# Replacements in a minibinder against a heptose phosphate adenylyltransferase

The target is D-glycero-beta-D-manno-heptose 1-phosphate adenylyltransferase from unclassified Gammaproteobacteria.

Target sequence: MQLKNNKNISDIDTLKSICKKHQSDNKKIILTNGCFDILHAGHTYLLNEAKKLGDILVVAINTDDSIKKIKSKDRPINKLSDRSYVLSCLNSVDYIISFDEETPEKLICNLLPDILVKGEDYKGKHIAGEECLQKNGKKIILIQLIKSNSTTSIVNKIREKD

Starting binder sequence: MTEDEKIMDALTVKDKQSLLSDLKLLRKMPPGAYIYGQSQKTGEKYELKVTKENLLKQIKYLESALIAAGVKVKPTSDNN

Backbone model:
């Protein structure tokens, strides 16, 4: 059974048109990206804080193949359709789009959100899309993280409890 | 409308919308955040660490500017 929702956008040109219409109405487009494999409080905190900074939150989510390029072959735990459906149920999330590349740089530079939000763990690290955003007067905001579990730490805890 | 009136109207609308957008953002900004931007006037790239003090100062500045421009805004209290 395929899960359907109105927040999942498969076509970047469609999403770009939606975002441009919002921007013409003086609405701020916020984007964040991630795998969102096993959802946890760190994820939901970041998404809620990102949404507060603007009007429309777009989540760029890695495809299963994209995750396999940057993590191990036994990842993701949850397939894209499931991860996207879980995200779509969050009040903070307005649109979801997937990307196949190792980084969302191409997507970010095509879409040009008004604010890219990342966690503070990116302080001092390369941020995909930084150059194109800044040249276009867009902002990057790093938000302080809460202590929470990662997918890896959750899996390890489960294995340790055997 | 004269050209001067058109210029003032365009500037006032632009200034009011820009100030309101900035105020909305600052009121929602969590302390401890970092903002990375680039000045569109000078081209200077910058990193700003957001503190409670610099947030409040900027919020109050924008509120005063909007009130002086005749926009109704609820001012932020000076009390802790």
């Amino acid at each position: 059974m395929q899960l359907k929702n109105n927040k999942n956008i498969s076509d970047i040109d469609t999403l770009k048109s939606i975002c441009k219409k919002h921007q013409s109405d003086n609405k701020k487009i916020i984007l964040t990206n991630g795998c969102f494999d096993i959802l946890h409080a760190g994820h939901t905190y970041l998404l809620n804080e990102a949404k507060k900074l603007g009007d429309i939150l777009v989540v760029a989510i890695n495809t299963d193949d994209s995750i396999k390029k940057i993590k191990s072959k036994d990842r993701p735990i949850n397939k894209l359709s499931d991860r996207s459906y879980v995200l779509s149920c969050l009040n903070s999330v307005d649109y979801i789009i997937s990307f196949d590349e190792e980084t969302p740089e191409k997507l970010i530079c095509n879409l040009l959100p008004d604010i890219l939000v990342k966690g503070e763990d990116y302080k001092g690290k390369h941020i995909a899309g930084e150059e194109c955003l800044q040249k276009n007067g867009k902002k990057i905001i790093l938000i302080q993280l809460i202590k929470s579990n990662s997918t890896t730490s959750i899996v390890n805890k489960i294995r340790e409890k055997d | 409308m004269t050209e001067d009136e058109k210029i003032m109207d365009a500037l006032t609308v632009k200034d009011k919308q820009s100030l309101l957008s900035d105020l909305k953002l600052l009121r929602k900004m969590p302390p401890g955040a970092y903002i990375y931007g680039q000045s569109q006037k000078t081209g200077e790239k910058y990193e700003l660490k957001v503190t409670k003090e610099n947030l409040l100062k900027q919020i109050k500045y924008l509120e005063s500017a909007l009130i002086a421009a005749g926009v109704k805004v609820k001012p932020t209290s000076d009390n802790n």

Every structure and binding outcome here is predicted, and none has been measured.

## Step 1: Y36E

Judged against the starting sequence, Y36E confers greatly diminished predicted binding. Tyr36, in the binder's first strand, lies against target Ile127, Ile140 and Leu142, and its backbone hydrogen bonds to that of Ile140. With glutamate, the binder has no reliable placement on the target. A likely reason is that a charged carboxylate suits this hydrophobic patch much less than an aromatic ring. The starting design remains the parent sequence, the best so far and the basis for the next replacement.

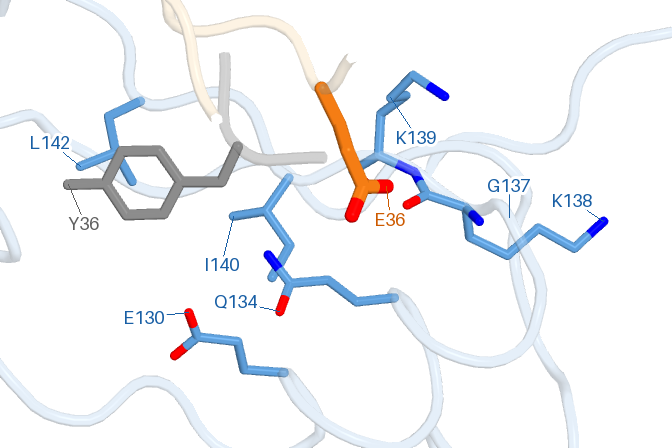
Y36E overlaid on the parent pose near target Gln134, Ile140 and Leu142, with the old side chain gray, the new one orange and target residues blue. Throughout, dashed lines are the polar contacts of just the one model drawn; the text counts only contacts that most of the models share.

## Step 2: M29Y

Given M29Y, the model expects improved binding. Met29, in the binder's second helix, touches target Leu53 and Ile141, whereas tyrosine rests against target Lys52. Along the helix, binder Ser18 and Leu19 gain contact with target Lys139, and binder Asp22 gains a salt bridge to target Lys28. Binder Lys28, Tyr34 and Tyr36 lose some packing. The benefit may therefore come from how the whole helix settles. M29Y enters the parent sequence.

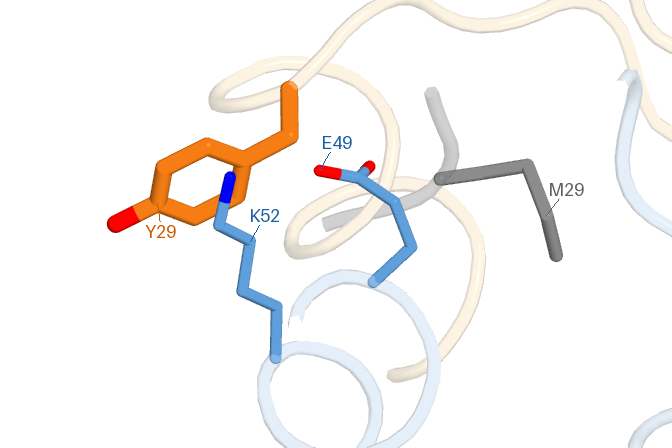
M29Y beside target Glu49 and Lys52, with the old binder overlaid on the new pose.

## Step 3: Y34M

The prediction for Y34M is severely impaired binding. Tyr34, in the binder's first strand, leans on target Lys123 and pairs its backbone with target Leu142. The methionine variant cannot be placed with confidence. Methionine has the same backbone groups, so the loss probably stems from the ring, which offers lysine a flat surface and may steady the strand. Tyr34 is kept.

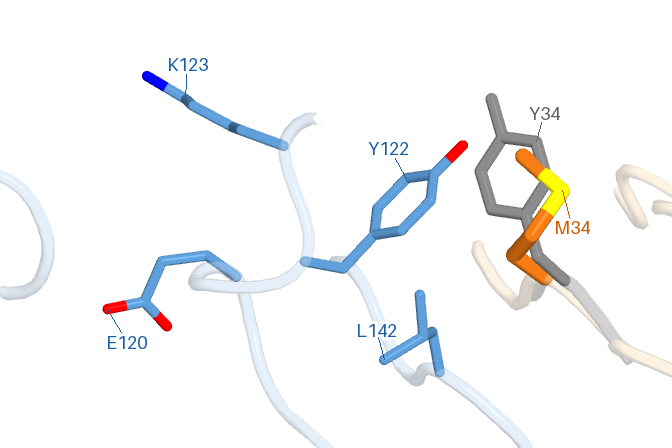
Y34M with target Glu120, Tyr122, Lys123 and Leu142.

## Step 4: D22R, A33L, Y36F and E47Q

Following D22R, A33L, Y36F and E47Q, the modelled complex shows greatly impaired binding. In the parent sequence, binder Asp22 forms salt bridges with target Lys28 and Lys139, as binder Glu47 does with target Lys123. In the binder's first strand, Ala33 grazes target residues 141 to 143 and Tyr36 covers target Ile140 and Leu142. The variant finds no dependable pose. Removing acids that face lysines is a plausible cause, but no single replacement can be blamed, and none is kept.

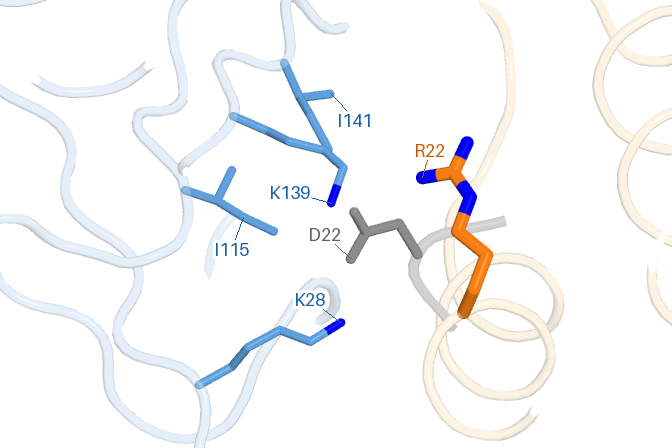
D22R overlaid on the parent pose near target Lys28, Ile115, Lys139 and Ile141.

## Step 5: L25T

The predicted consequence of L25T for complex formation is a large loss. Leu25, in the binder's second helix, makes hydrophobic contact with target Leu53, and with threonine no trustworthy pose emerges. Threonine is polar and branches close to the backbone, so it may both mismatch this surface and unsettle the helix. The replacement is discarded.

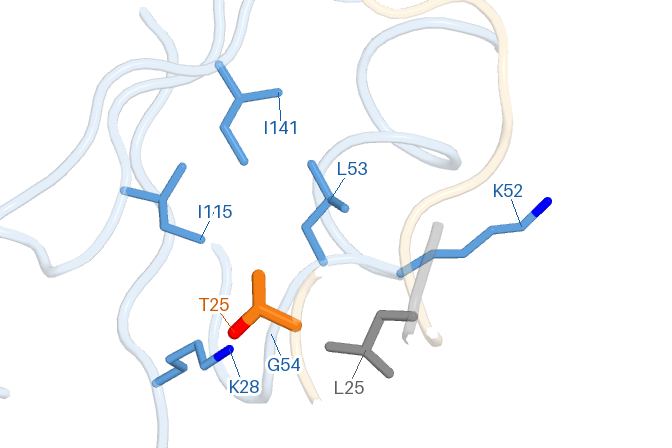
L25T overlaid on the parent pose near target Leu53, Ile115 and Ile141.

## Step 6: P31I

Compared with the parent sequence, P31I confers improved predicted binding. Pro31, in the loop before the binder's first strand, only skims target Tyr45 and Glu49. Isoleucine sits against Glu49, presumably along the carbon portion of its side chain. The longer reach of isoleucine, or release from proline's backbone constraint, may let the loop fit more closely. P31I is carried forward.

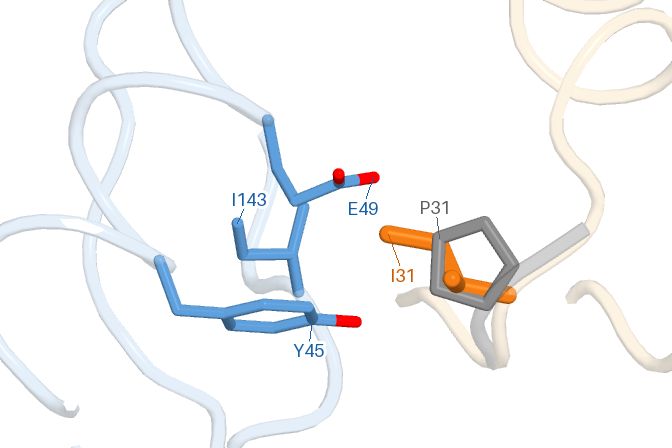
P31I with target Tyr45, Glu49 and Ile143.

## Step 7: L19I, I35L, Y46K and E47K

Given L19I, I35L, Y46K and E47K, the model expects much weaker binding. Binder Leu19 and Ile35 both contact target Lys139, which binder Tyr46 brushes, and Ile35 also meets target Ile141. Binder Glu47 pairs with target Lys123. The variant has no convincing placement. The new lysines in its second strand may repel those of the target, although the changes in hydrophobic shape could matter too. The parent sequence stands.

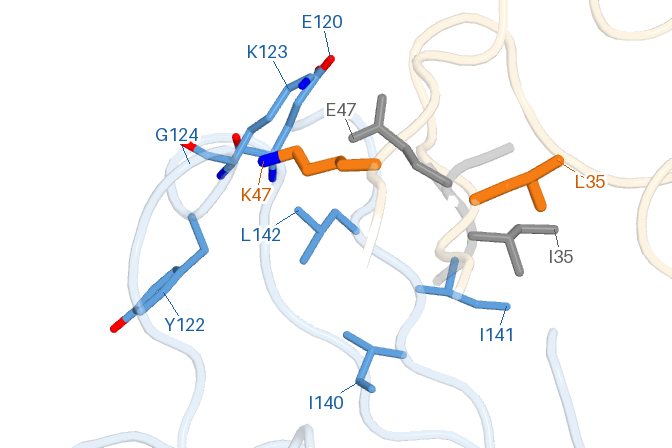
I35L and E47K overlaid on the parent pose near target Lys123, Ile141 and Leu142.

## Step 8: D22N

For D22N, the model returns sharply impaired binding. Asp22, in the binder's second helix, bridges target Lys28 and Lys139, and with asparagine the pose becomes unreliable. Asparagine is nearly the same size as aspartate but neutral, so this comparison points to negative charge as the property that matters. Asp22 stays.

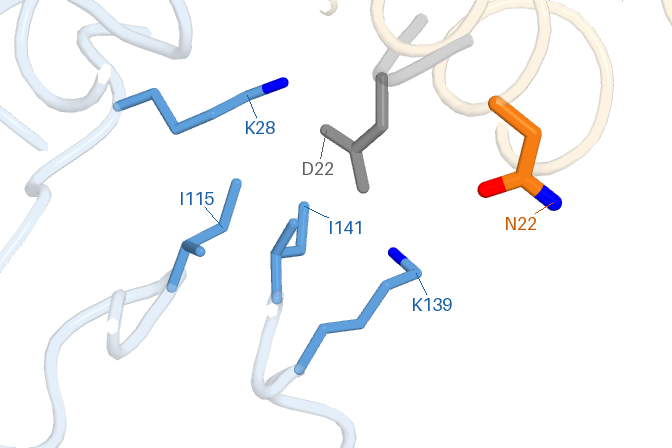
D22N overlaid on the parent pose near target Lys28 and Lys139.

## Step 9: L19Y

After L19Y, the computed complex shows much poorer binding. Leu19, in the binder's second helix, lies along target Lys139, while tyrosine makes only glancing contact there. Binder Tyr34 regains contact with target Leu142, which does not compensate. The rigid ring seems to fit the lysine's carbon chain less well than leucine does, despite being larger. Leu19 is retained.

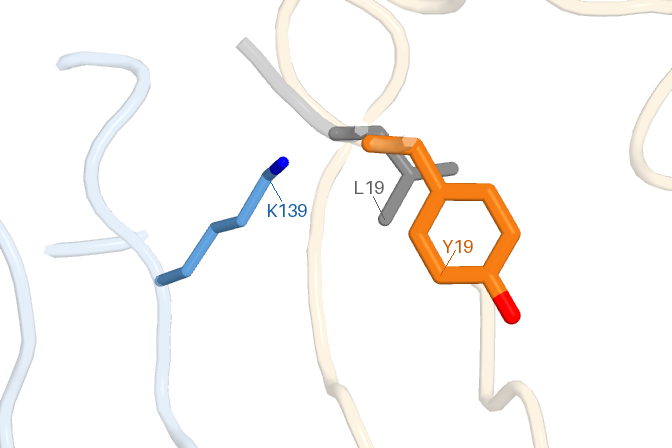
L19Y with target Lys139.

## Step 10: Q38S

Q38S brings a large predicted loss in complex formation. Gln38, in the binder's first strand, rests on target Gln134 and hydrogen bonds to the backbone of target Lys135. Serine bonds to the backbone of Gln134 instead, and binder Gln40 loses both its own bond there and its contact with target Gly137. Binder Leu25 gains contact with target Lys28, but the short serine appears to win its bond at a neighbour's expense. Gln38 stays.

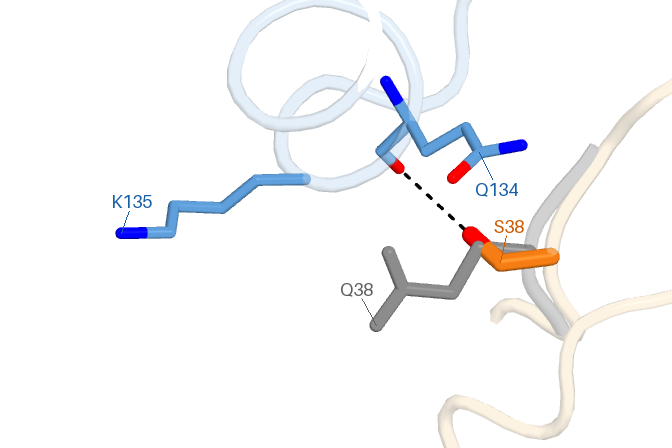
Q38S with target Gln134 and Lys135.

## Step 11: E47Y

Judged against the parent sequence, E47Y greatly diminishes predicted binding. Glu47, in the binder's second strand, forms a salt bridge with target Lys123. Tyrosine touches target Lys123, Gly124 and Leu142 and hydrogen bonds to the Gly124 backbone. The pose shifts, however: binder Tyr36 trades target Leu142 for Glu130, and binder Ile35 and Gln38 lose their packing against target Ile141 and Gln134, respectively. The new contacts apparently cannot repay the lost charge pair and the disturbed strand. Glu47 is kept.

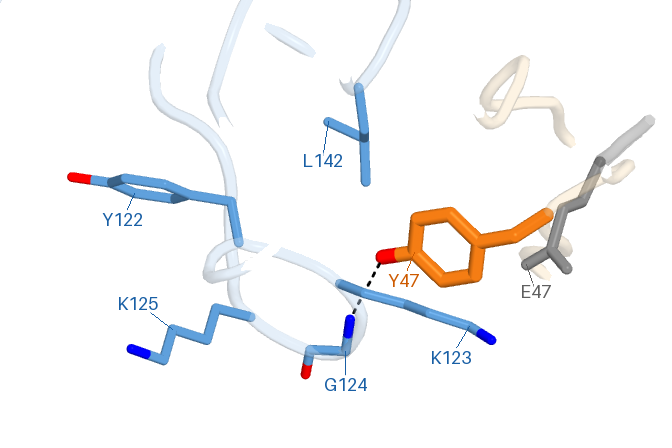
E47Y with target Lys123, Gly124 and Leu142.

## Step 12: Q38Y

With Q38Y, binding is expected to be far weaker. Binder Gln38 engages target Gln134 and the Lys135 backbone, whereas the tyrosine variant cannot be positioned reliably. Since both a smaller and a bulkier polar side chain fare badly, glutamine's length and flexible amide probably match this site. The parent sequence is unchanged.

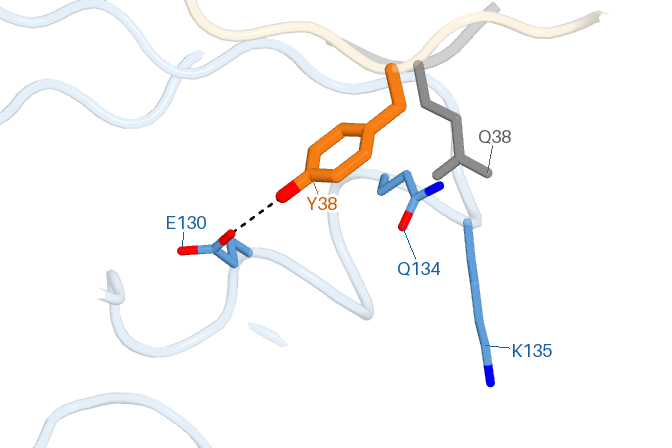
Q38Y overlaid on the parent pose near target Glu130, Gln134 and Lys135.

## Step 13: D15Q

The prediction for D15Q is improved binding. Position 15 lies in the binder's second helix, and neither aspartate nor glutamine makes lasting contact with the target, so contacts do not explain the gain. An indirect effect on the helix or on overall charge is possible. D15Q joins the parent sequence.

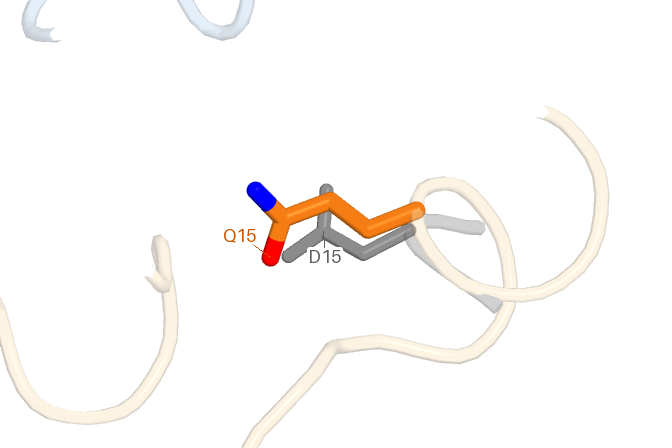
D15Q, with no target residue close enough to draw.

## Step 14: Y46R

Following Y46R, the modelled complex shows severely impaired binding. Tyr46, in the binder's second strand, only brushes target Lys139, and arginine makes no persistent target contact. Elsewhere, binder Ile35 leaves Lys139, and hydrogen bonds disappear from binder Ser21 to target Lys28 and from binder Gly37 to target Gln134. The tyrosine may support the fold that presents these residues. It is retained.

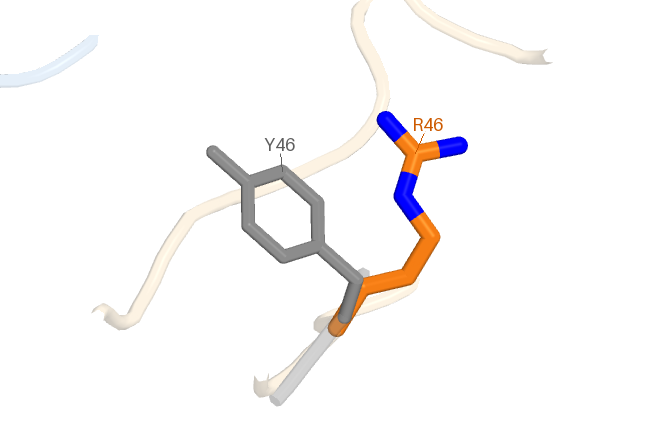
Y46R, with the old binder overlaid on the new pose and no target residue close enough to draw.

## Step 15: L25A, P30K, K41R and L55I

The predicted consequence of L25A, P30K, K41R and L55I for complex formation is a gain. Binder Ala25 keeps leucine's contact with target Leu53. Binder positions 30 and 41, in loops, and 55, in the third helix, have no stable target contact before or after. Binder Asp22 now reaches target Ile141, while the loop around binder Ile31 loses some contact, including that with target Tyr45.

Alanine is nonpolar and favors helices, which may explain why it is accommodated here when threonine at position 25 is not. The gain cannot be assigned to any one replacement, and all four are carried forward.

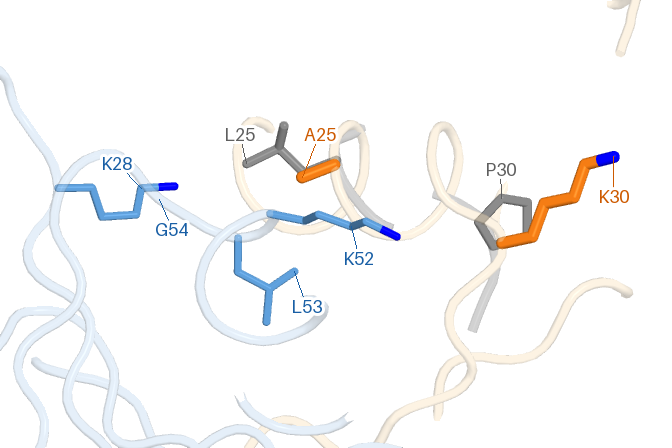
L25A and P30K with target Lys28, Lys52, Leu53 and Gly54.

## Step 16: I35D

Relative to the parent sequence, I35D confers much weaker predicted binding. Ile35, in the binder's first strand, nestles against target Lys139 and Ile141. Aspartate forms a salt bridge with Lys139 but gives up Ile141, and binder Ser18, Ser21 and Gln38 lose hydrogen bonds to the target. The new charge pair seems a poor exchange for a hydrophobic residue that favors strands. Ile35 stays.

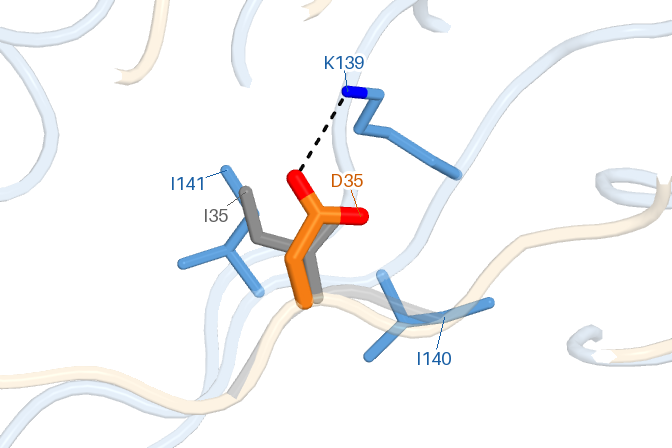
I35D with target Lys139, Ile140 and Ile141.

## Step 17: Y29N

Given Y29N, the model expects essentially unaltered binding. Asparagine, like tyrosine, contacts target Lys52 from the binder's second helix. The aromatic ring thus appears dispensable in this background, consistent with the idea that M29Y helps by resettling the helix. With no clear gain, Tyr29 is kept.

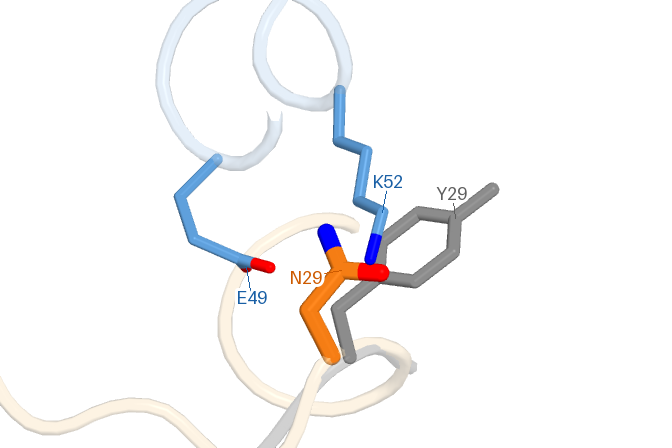
Y29N with target Glu49 and Lys52.

## The resulting design and the target's preferences

The best design comes from step 15 and carries D15Q, L25A, M29Y, P30K, P31I, K41R and L55I. Its predicted binding is far better than that of the starting sequence, and its interface is modelled with confidence.

Final sequence: MTEDEKIMDALTVKQKQSLLSDLKALRKYKIGAYIYGQSQRTGEKYELKVTKENILKQIKYLESALIAAGVKVKPTSDNN

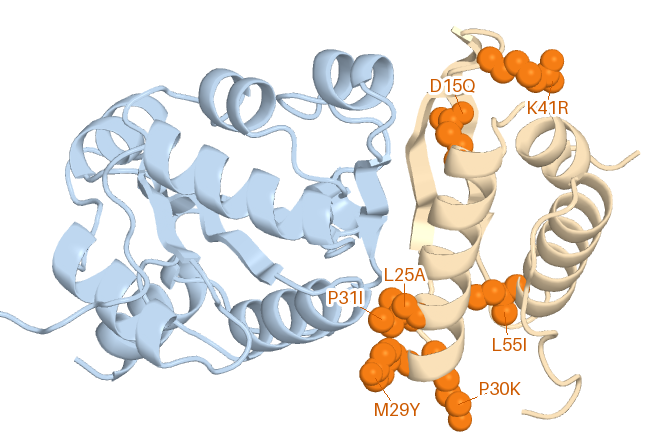
The final complex, with the target pale blue, the binder pale orange and side chains that differ from the start as orange spheres.

The predictions favor a binder strand that pairs its backbone with target Ile140 and Leu142. On it, they favor tyrosines at 34 and 36, a hydrophobic isoleucine at 35, and a glutamine at 38 that reaches target Gln134 and Lys135. They also favor acids at binder position 22, facing target Lys28 and Lys139, and at 47, facing target Lys123.

Along the binder's second helix, the preferred residues are leucine at 19 and a nonpolar, helix-friendly side chain at 25 against target Leu53, while 29 accepts tyrosine or asparagine. Isoleucine is favored over proline at binder position 31. Binder Gln15 and Tyr46 are preferred despite having little or no direct contact.

The predictions disfavor removing the acids at 22 and 47, placing acids at 35 or 36, putting threonine at 25, and shortening or enlarging residue 38. They also weigh against any new hydrogen bond or salt bridge that comes at the cost of the strand's existing fit.